The target, an Arm DNA-binding domain-containing protein from Acinetobacter: MSRAINRLTALKVKNLKFDESTSNKYTDGDGLYLQINKNGSKYWRMDYTNPITKKRNTLALGVYPTIALEQARKRRDEVKLQLAEGKDPASERDSKREQAKLVVYQKVC

The starting binder, a nanobody: QVQLVETGGGLVQPGGSLRLSCTASGFTLINNDITWYRQAPGKQRELVAVIIVVFGDTNYTDSVRGRFTISRDNTKNMVYLQMNSLKPEDTAVYYCNVFDSDSWGQGTQVTVSS

A model of the two together, with the target as the first chain:
Amino acid sequence: MSRAINRLTALKVKNLKFDESTSNKYTDGDGLYLQINKNGSKYWRMDYTNPITKKRNTLALGVYPTIALEQARKRRDEVKLQLAEGKDPASERDSKREQAKLVVYQKVC
Amino acid sequence: QVQLVETGGGLVQPGGSLRLSCTASGFTLINNDITWYRQAPGKQRELVAVIIVVFGDTNYTDSVRGRFTISRDNTKNMVYLQMNSLKPEDTAVYYCNVFDSDSWGQGTQVTVSS
Repeated sequence: MSRAINRLTALKVKNLKFDESTSNKYTDGDGLYLQINKNGSKYWRMDYTNPITKKRNTLALGVYPTIALEQARKRRDEVKLQLAEGKDPASERDSKREQAKLVVYQKVC
Repeated sequence: QVQLVETGGGLVQPGGSLRLSCTASGFTLINNDITWYRQAPGKQRELVAVIIVVFGDTNYTDSVRGRFTISRDNTKNMVYLQMNSLKPEDTAVYYCNVFDSDSWGQGTQVTVSS
């Protein structure tokens, strides 16, 4: 069974290093990527379209290794469900099913 | 342009407490992981605490775990570092920043003198 997502492996994430010659952005799919900083730190981000404003936005999903690949994917999938419902994950809208996983307050830039 | 401003530093006796504040102009803290760093004279800047603002998850360097607490106030677009049981070795300039930024503010001086 083929997947257009889940392109990274745990081993690749562990071994990736900052490289001045690249973007240091490694896509897993559906907007999730690993960003590697100049100091070697690894950071989960998700690009998405705000379903209310229709503007592109980026959400920080965590810092590796505190948030491992599978946890980052879980957070991506939770954000995808909110987007499918027409919700902005960075908004403080009333959703009791989100409180343990996503507490959101946003100023739009 | 991202601009972060650190406040709340000062002179305190060992065992005392201070609360540092990190405020932002021109961007949304909730979309970012915010990190407190510190730099003592003659030393490299070191990570102290991080908060994943959207989820509220935190982590700490070992030397401050149990004494320092990083937190957020989303209604004020602020991140805090509560520092308890301060020790002379905590003396440093403290900075907040987004995780991958090379831009540093002035920082706020914390001095713990015996």

The site centred on target strands carrying Asn37, Tyr43, Arg45 and the stretch from Asn57 to Val63, bordered by helical Arg75 and loop residues including Asn39, Ile67 and Ala90. Numbering runs sequentially along each chain, without an antibody scheme, and replacements always refer to the binder. All structures and binding changes came from computer predictions, and none was measured.

## Design 1: positions 30 and 52

The replacements p.Ile30Asn/p.Ile52Arg put polar side chains into the binding loops CDR1 and CDR2. Neither isoleucine had assignable contacts, because the starting nanobody could not be placed reliably. Following the change, predicted binding was reduced, and the start remained the incumbent, the best design so far. The variant's placement was also uncertain, leaving no structural explanation.

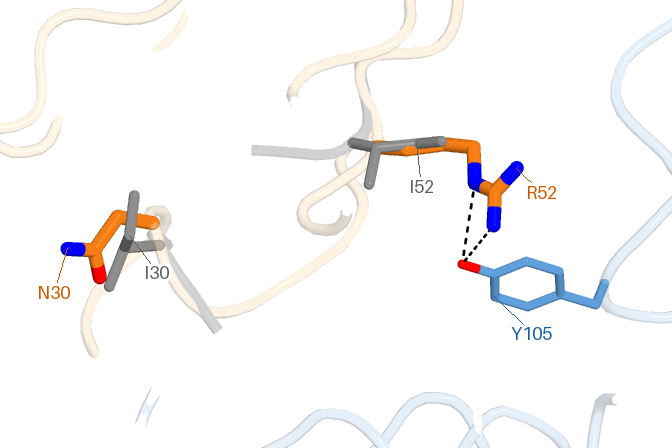
Binder p.Ile30Asn/p.Ile52Arg with target Tyr105, the old binder overlaid on the new pose, with old side chains gray, new ones orange and target residues blue. The close-ups each come from a single predicted structure, whose polar contacts are dashed; some don't hold up in repeat predictions, and the text doesn't count them.

## Design 2: positions 55 and 99

In p.Phe55Asp/p.Phe99Ala, CDR2 and CDR3 each lost an aromatic ring whose partners were unknown. Predicted affinity afterwards was lower than the incumbent's. Less hydrophobic surface may have hurt, but there was no dependable pose to support that idea.

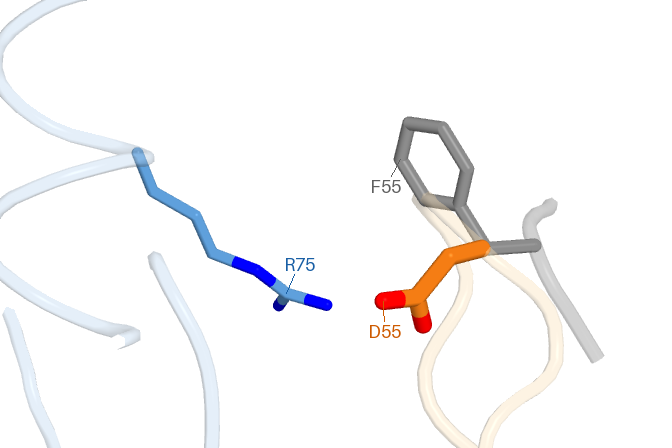
Binder p.Phe55Asp with target Arg75, the old binder overlaid on the new pose.

## Design 3: positions 30 and 56

Next, p.Ile30Ser/p.Gly56Leu shrank a CDR1 side chain and replaced a flexible CDR2 glycine, again at positions without established contacts. With these in place, the binder was predicted to underperform the incumbent. Its orientation remained unresolved, as did the cause.

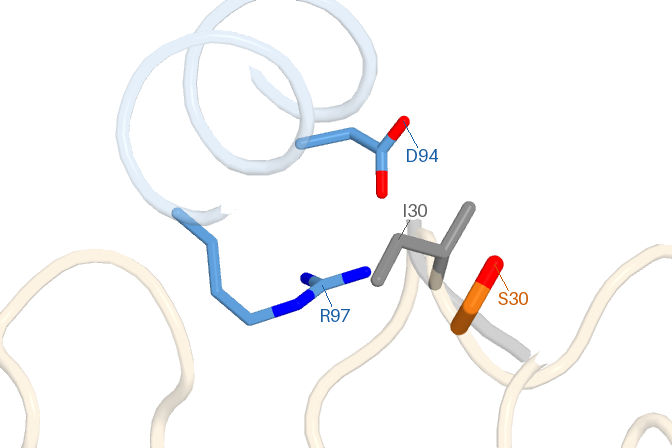
Binder p.Ile30Ser with target Asp94 and Arg97, the old binder overlaid on the new pose.

## Design 4: positions 32 and 33

The pair p.Asn32Lys/p.Asp33Glu added a positive charge to CDR1 and lengthened the neighbouring acid by one carbon. Neither old residue had a known partner. With this change, the complex was expected to form more readily, and the design became the incumbent.

A credible pose emerged, in which binder Glu33 lay against target Tyr43 and Ala60 and formed a salt bridge with target Arg45. Binder Lys32 only grazed target Ala60. Glutamate's longer reach was a plausible reason for the gain, although neither replacement was tested alone.

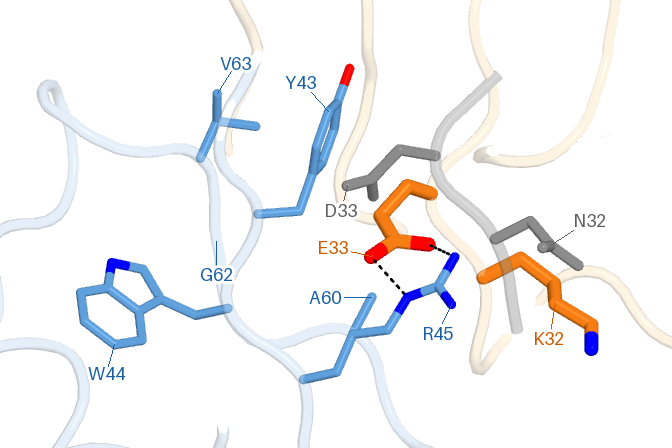
Binder p.Asn32Lys/p.Asp33Glu with target Tyr43, Arg45 and Ala60.

## Design 5: positions 31 and 33

In p.Asn31Asp/p.Glu33Asp, an amide became an acid and the glutamate paired with target Arg45 was shortened again. Binder Asn31 had hydrogen-bonded to the target's Asn57 and Thr58 backbone, nestled against its Leu59 and Ala90, and bonded backbone to backbone with its Ala60.

Following these replacements, predicted binding was sharply reduced, and the incumbent stayed. The pose became unreliable, perhaps because binder Asp31 lacked the amide's hydrogen-bond donor and Asp33 fell short of the arginine.

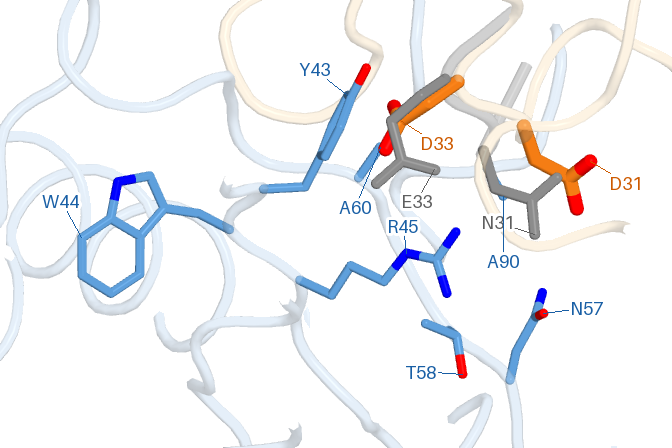
Binder p.Asn31Asp/p.Glu33Asp overlaid on the earlier pose, with target Tyr43, Arg45, Asn57 and Thr58.

## Design 6: positions 30 and 57

Before p.Ile30Ser/p.Asp57Glu, binder Ile30 rested on target Ala90 and Glu92, while binder Asp57 formed a salt bridge with target Arg75. Modelled affinity after the change was far below the incumbent's, and no trustworthy contacts remained. Glutamate kept the charge, so its extra length may have spoiled the bridge's geometry, though the serine could also have contributed.

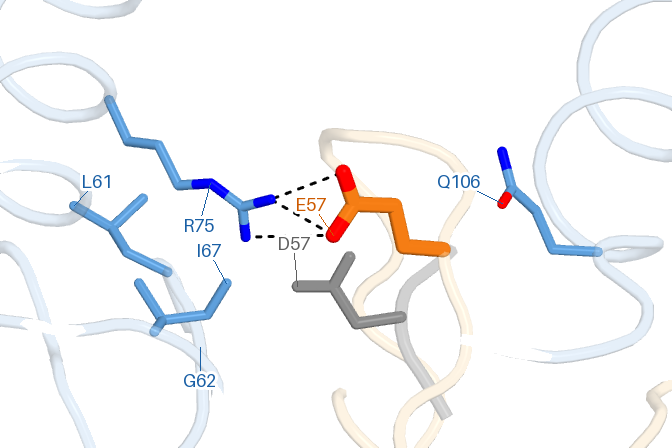
Binder p.Asp57Glu with target Leu61, Ile67 and Arg75.

## Design 7: positions 35 and 55

Both side chains grew in p.Thr35Tyr/p.Phe55Trp. Binder Thr35 had just brushed target Tyr43, and binder Phe55 had leaned on target Leu61 and Arg75. With the larger residues in place, the binder fell well short of the incumbent in the prediction and had no clear docking position. Either ring might have crowded the interface.

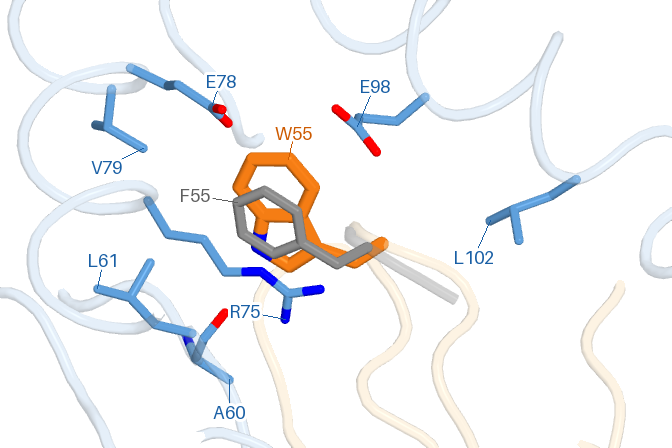
Binder p.Phe55Trp overlaid on the earlier pose, with target Leu61, Arg75 and Val79.

## Design 8: positions 53 and 54

The replacements p.Val53Phe/p.Val54Asn altered adjacent CDR2 valines. Binder Val53 had no consistent partner, whereas Val54 touched target Leu59. The resulting complex was expected to form much less readily than the incumbent's, and its geometry was uncertain. An amide would be a poor match for leucine's hydrocarbon surface, but the new phenylalanine might equally have distorted the loop.

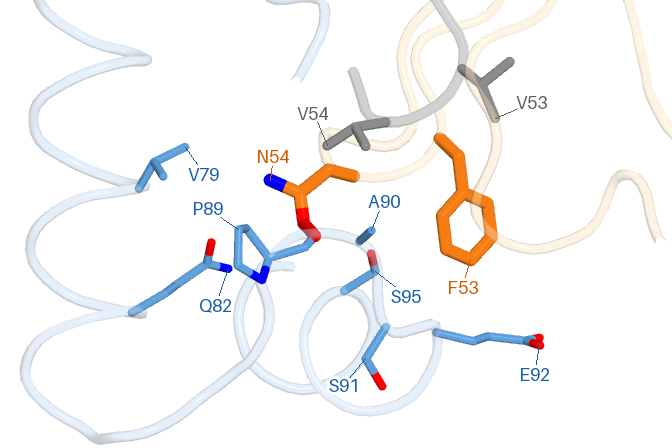
Binder p.Val53Phe/p.Val54Asn with target Val79, Gln82, Pro89 and Ala90.

## Design 9: positions 55 and 59

In p.Phe55Val/p.Asn59Arg, the binder gave up the ring lying against target Leu61 and Arg75 and the amide bonded to target Thr66. Following this change, computed binding was greatly reduced, and the incumbent held. No convincing pose was found. Valine may have been too small to cover the ring's patch, or arginine too bulky for its position.

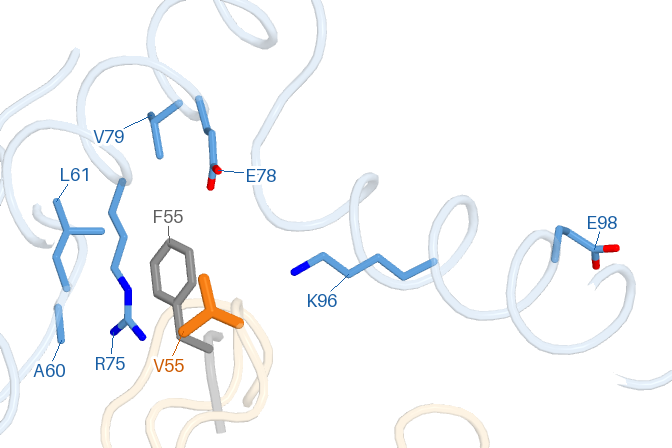
Binder p.Phe55Val with target Leu61, Arg75 and Val79.

## Design 10: positions 30 and 99

The pair p.Ile30Ser/p.Phe99Gln made two hydrophobic positions polar. Binder Ile30 had contacted target Ala90 and Glu92, and binder Phe99 had spread across target Gln35, Asn37, Tyr43 and Arg45. With both in place, the binder was predicted to outperform the incumbent and took its place.

Binder Ser30 still touched target Ala90 and now hydrogen-bonded to its backbone. Binder Gln99 lay against target Arg45 and made a backbone hydrogen bond with it. As the pose moved, binder Tyr37 bonded to target Asn39 and binder Asp100 met target Asn37, while binder Asn59 let go of target Thr66. Since Ser30 had also appeared in two losing designs, the benefit probably depended on the accompanying replacement and the new seating.

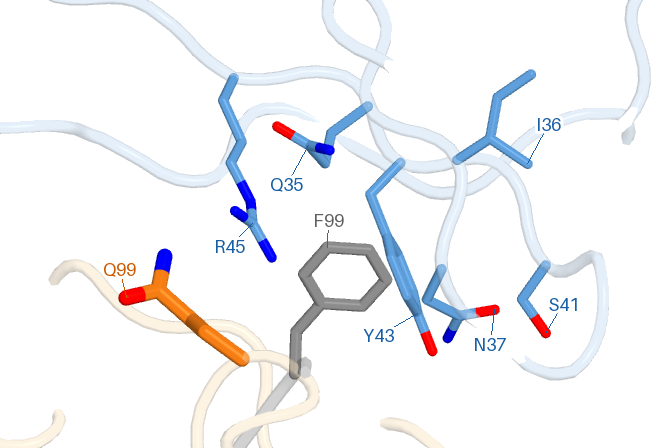
Binder p.Phe99Gln with target Gln35, Asn37, Tyr43 and Arg45.

## Design 11: positions 33 and 54

Next came p.Glu33Tyr/p.Val54Leu. Binder Glu33 had paired with target Arg45 and touched target Tyr43 and Ala60, while binder Val54 sat against target Leu59 and Ala90. After these replacements, the complex was expected to form more readily, making this the new incumbent.

Binder Tyr33 gave up the salt bridge but kept the packing and hydrogen-bonded to target Asn37. Binder Leu54 retained only target Leu59, and a shift in pose brought binder Ile52 against target Tyr43. Fuller coverage of the strands may have outweighed the lost charge pair, though the credit could not be divided.

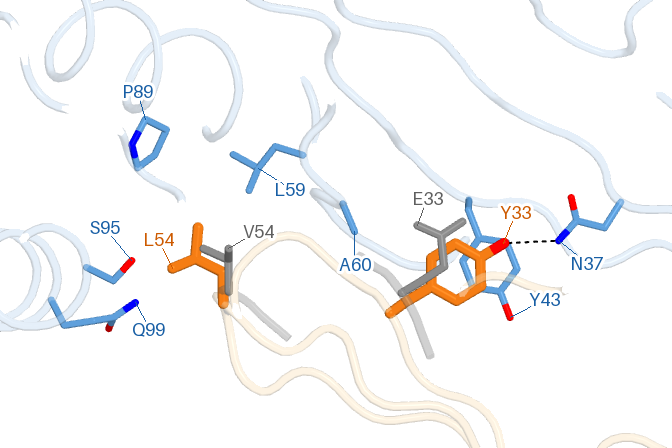
Binder p.Glu33Tyr/p.Val54Leu with target Asn37, Tyr43, Leu59 and Ala60.

## Design 12: positions 31 and 102

In p.Asn31Gly/p.Asp102Ser, the binder lost the side chain engaging target Asn57, Thr58, Leu59 and Ala90, along with a CDR3 acid that had no lasting contact. Following the change, predicted binding dropped far below the incumbent's.

Binder Gly31 kept only the backbone bond to target Ala60, and binder Ser102 found no partner. The nanobody shifted, with its Tyr33 reaching target Arg45 and the backbones of target Trp44 and Gly62. Hydrogen bonds from binder Ser30, Tyr33 and Tyr37 to target Ala90, Asn37 and Asn39, respectively, disappeared, which probably contributed to the decline.

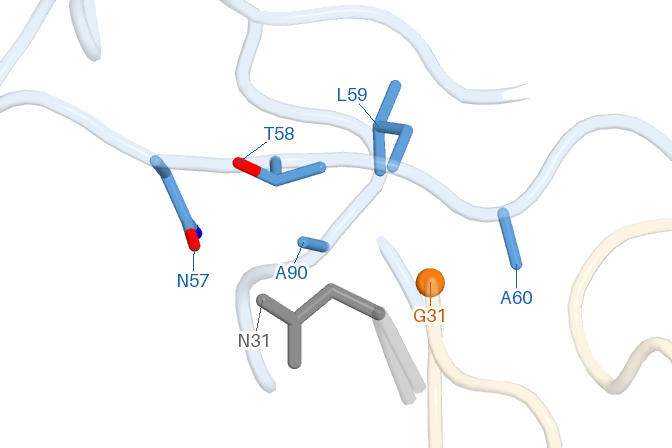
Binder p.Asn31Gly with target Asn57, Thr58, Leu59, Ala60 and Ala90.

## Design 13: positions 31 and 101

The pair p.Asn31Gly/p.Ser101Gly removed the same well-connected amide, this time with a serine that made no persistent target contact. Predicted affinity afterwards was much reduced, so the incumbent remained.

Binder Gly31 again held only its backbone bond, and the pose moved at the cost of the same surrounding hydrogen bonds. New contacts from binder Thr28 to target Ala90 and Glu92, and from binder Tyr33 to the target's Trp44 backbone, apparently did not compensate.

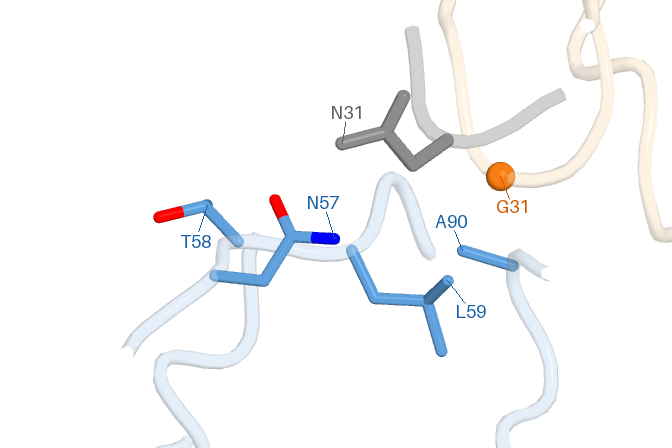
Binder p.Asn31Gly with target Asn57, Thr58, Leu59 and Ala90.

## Design 14: positions 55 and 57

The replacements p.Phe55Tyr/p.Asp57Tyr changed the ring and the acid that engaged target Arg75. They had also touched target Leu61 and Ile67, respectively. With the tyrosines in place, the binder was predicted to trail the incumbent by a wide margin and could not be positioned with confidence. Losing the salt bridge while adding bulk around the arginine was a likely cause.

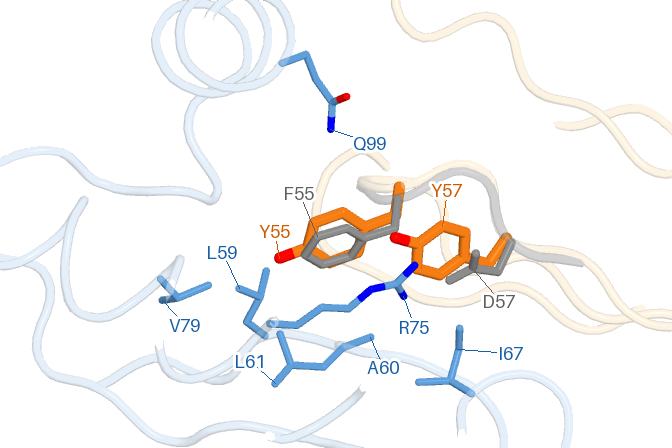
Binder p.Phe55Tyr/p.Asp57Tyr overlaid on the earlier pose, with target Leu61, Ile67 and Arg75.

## Design 15: positions 31 and 54

In p.Asn31Gly/p.Leu54Val, the amide bonded to target Asn57 and Thr58 was removed, and the leucine touching target Leu59 reverted to valine. The complex was expected to form about as readily as before, and the incumbent was kept.

Binder Gly31 retained just the backbone bond to target Ala60, and binder Val54 still reached target Leu59. Here the pose held, suggesting that losing the amide was tolerable when the surrounding interface stayed put. The contacts did not reveal why it stayed.

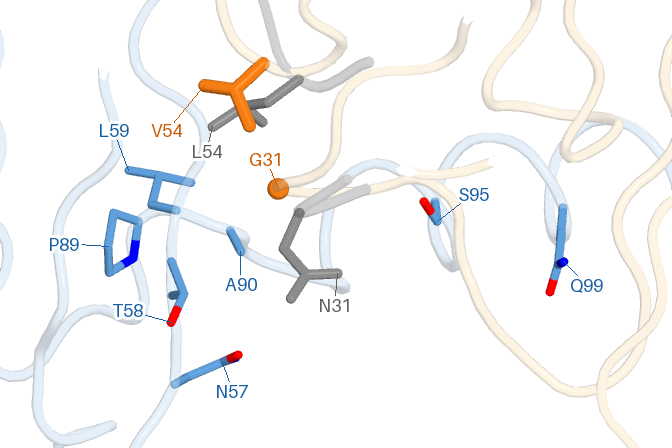
Binder p.Asn31Gly/p.Leu54Val with target Asn57, Thr58, Leu59 and Ala90.

## Design 16: positions 31 and 33

The pair p.Asn31Thr/p.Tyr33Asp replaced that amide with a branched alcohol and put a short acid where a ring had engaged target Asn37, Tyr43 and Ala60. Following the change, modelled binding was heavily reduced relative to the incumbent.

Both new residues contacted only target Ala60, the threonine through its backbone. In the altered pose, binder Asp100 gained a salt bridge with target Arg45, but binder Tyr37 lost target Asn39, and binder Val50 and Ile52 left target Tyr43. Aspartate probably could not fill the space the tyrosine had occupied.

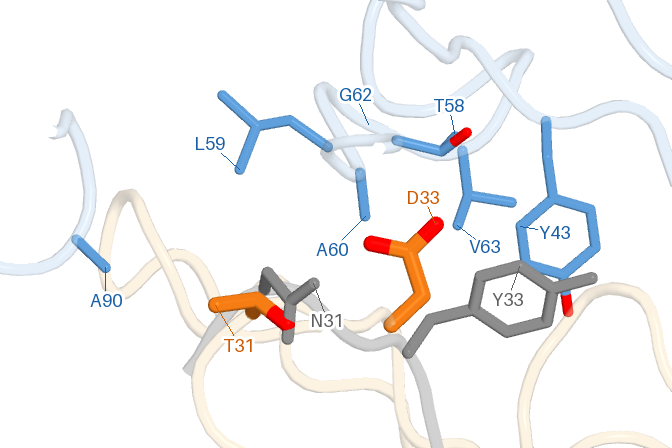
Binder p.Asn31Thr/p.Tyr33Asp with target Tyr43, Thr58, Leu59 and Ala60.

## What the predictions favored

Design 11 was the best overall, with predicted binding far better than the start's. It carried p.Ile30Ser/p.Asn32Lys/p.Asp33Tyr/p.Val54Leu/p.Phe99Gln.

Its sequence: QVQLVETGGGLVQPGGSLRLSCTASGFTLSNKYITWYRQAPGKQRELVAVIIVLFGDTNYTDSVRGRFTISRDNTKNMVYLQMNSLKPEDTAVYYCNVQDSDSWGQGTQVTVSS

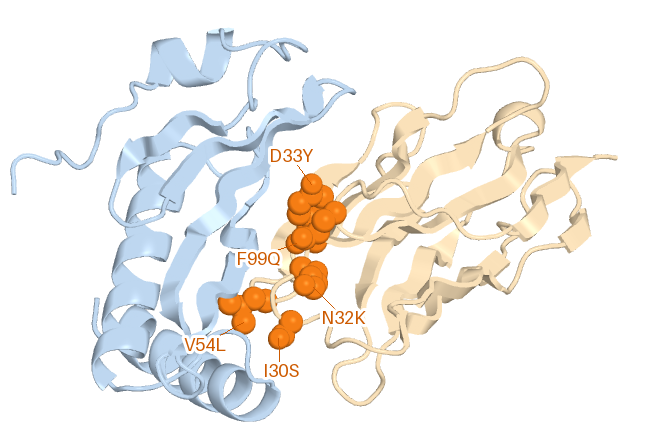
The whole final complex, with the target pale blue, the binder pale orange and side chains differing from the start as orange spheres.

The predictions favored hydrophobic cover over the target's strands, edged with polar contacts. In CDR1, that meant a small hydroxyl at 30 for the target's Ala90 backbone, asparagine at 31 for its Asn57 and Thr58, and tyrosine at 33 for its Asn37, Tyr43 and Ala60. In CDR2, aliphatic residues at 50 and 52 covered target Tyr43 and Val63, and leucine or valine at 54 met target Leu59. Binder Phe55 covered target Leu61 and Arg75, with binder Asp57 supplying the arginine's countercharge. Binder Tyr37 and Asp100 added hydrogen bonds to target Asn39 and Asn37, respectively.

Because replacements came in pairs, the warnings are tentative. The predictions disfavored a short acid at binder position 33, a polar residue at 54, and every tested departure from Phe55 or Asp57. They also favored keeping Asn31, whose loss was tolerated only alongside valine at 54, with the pose preserved.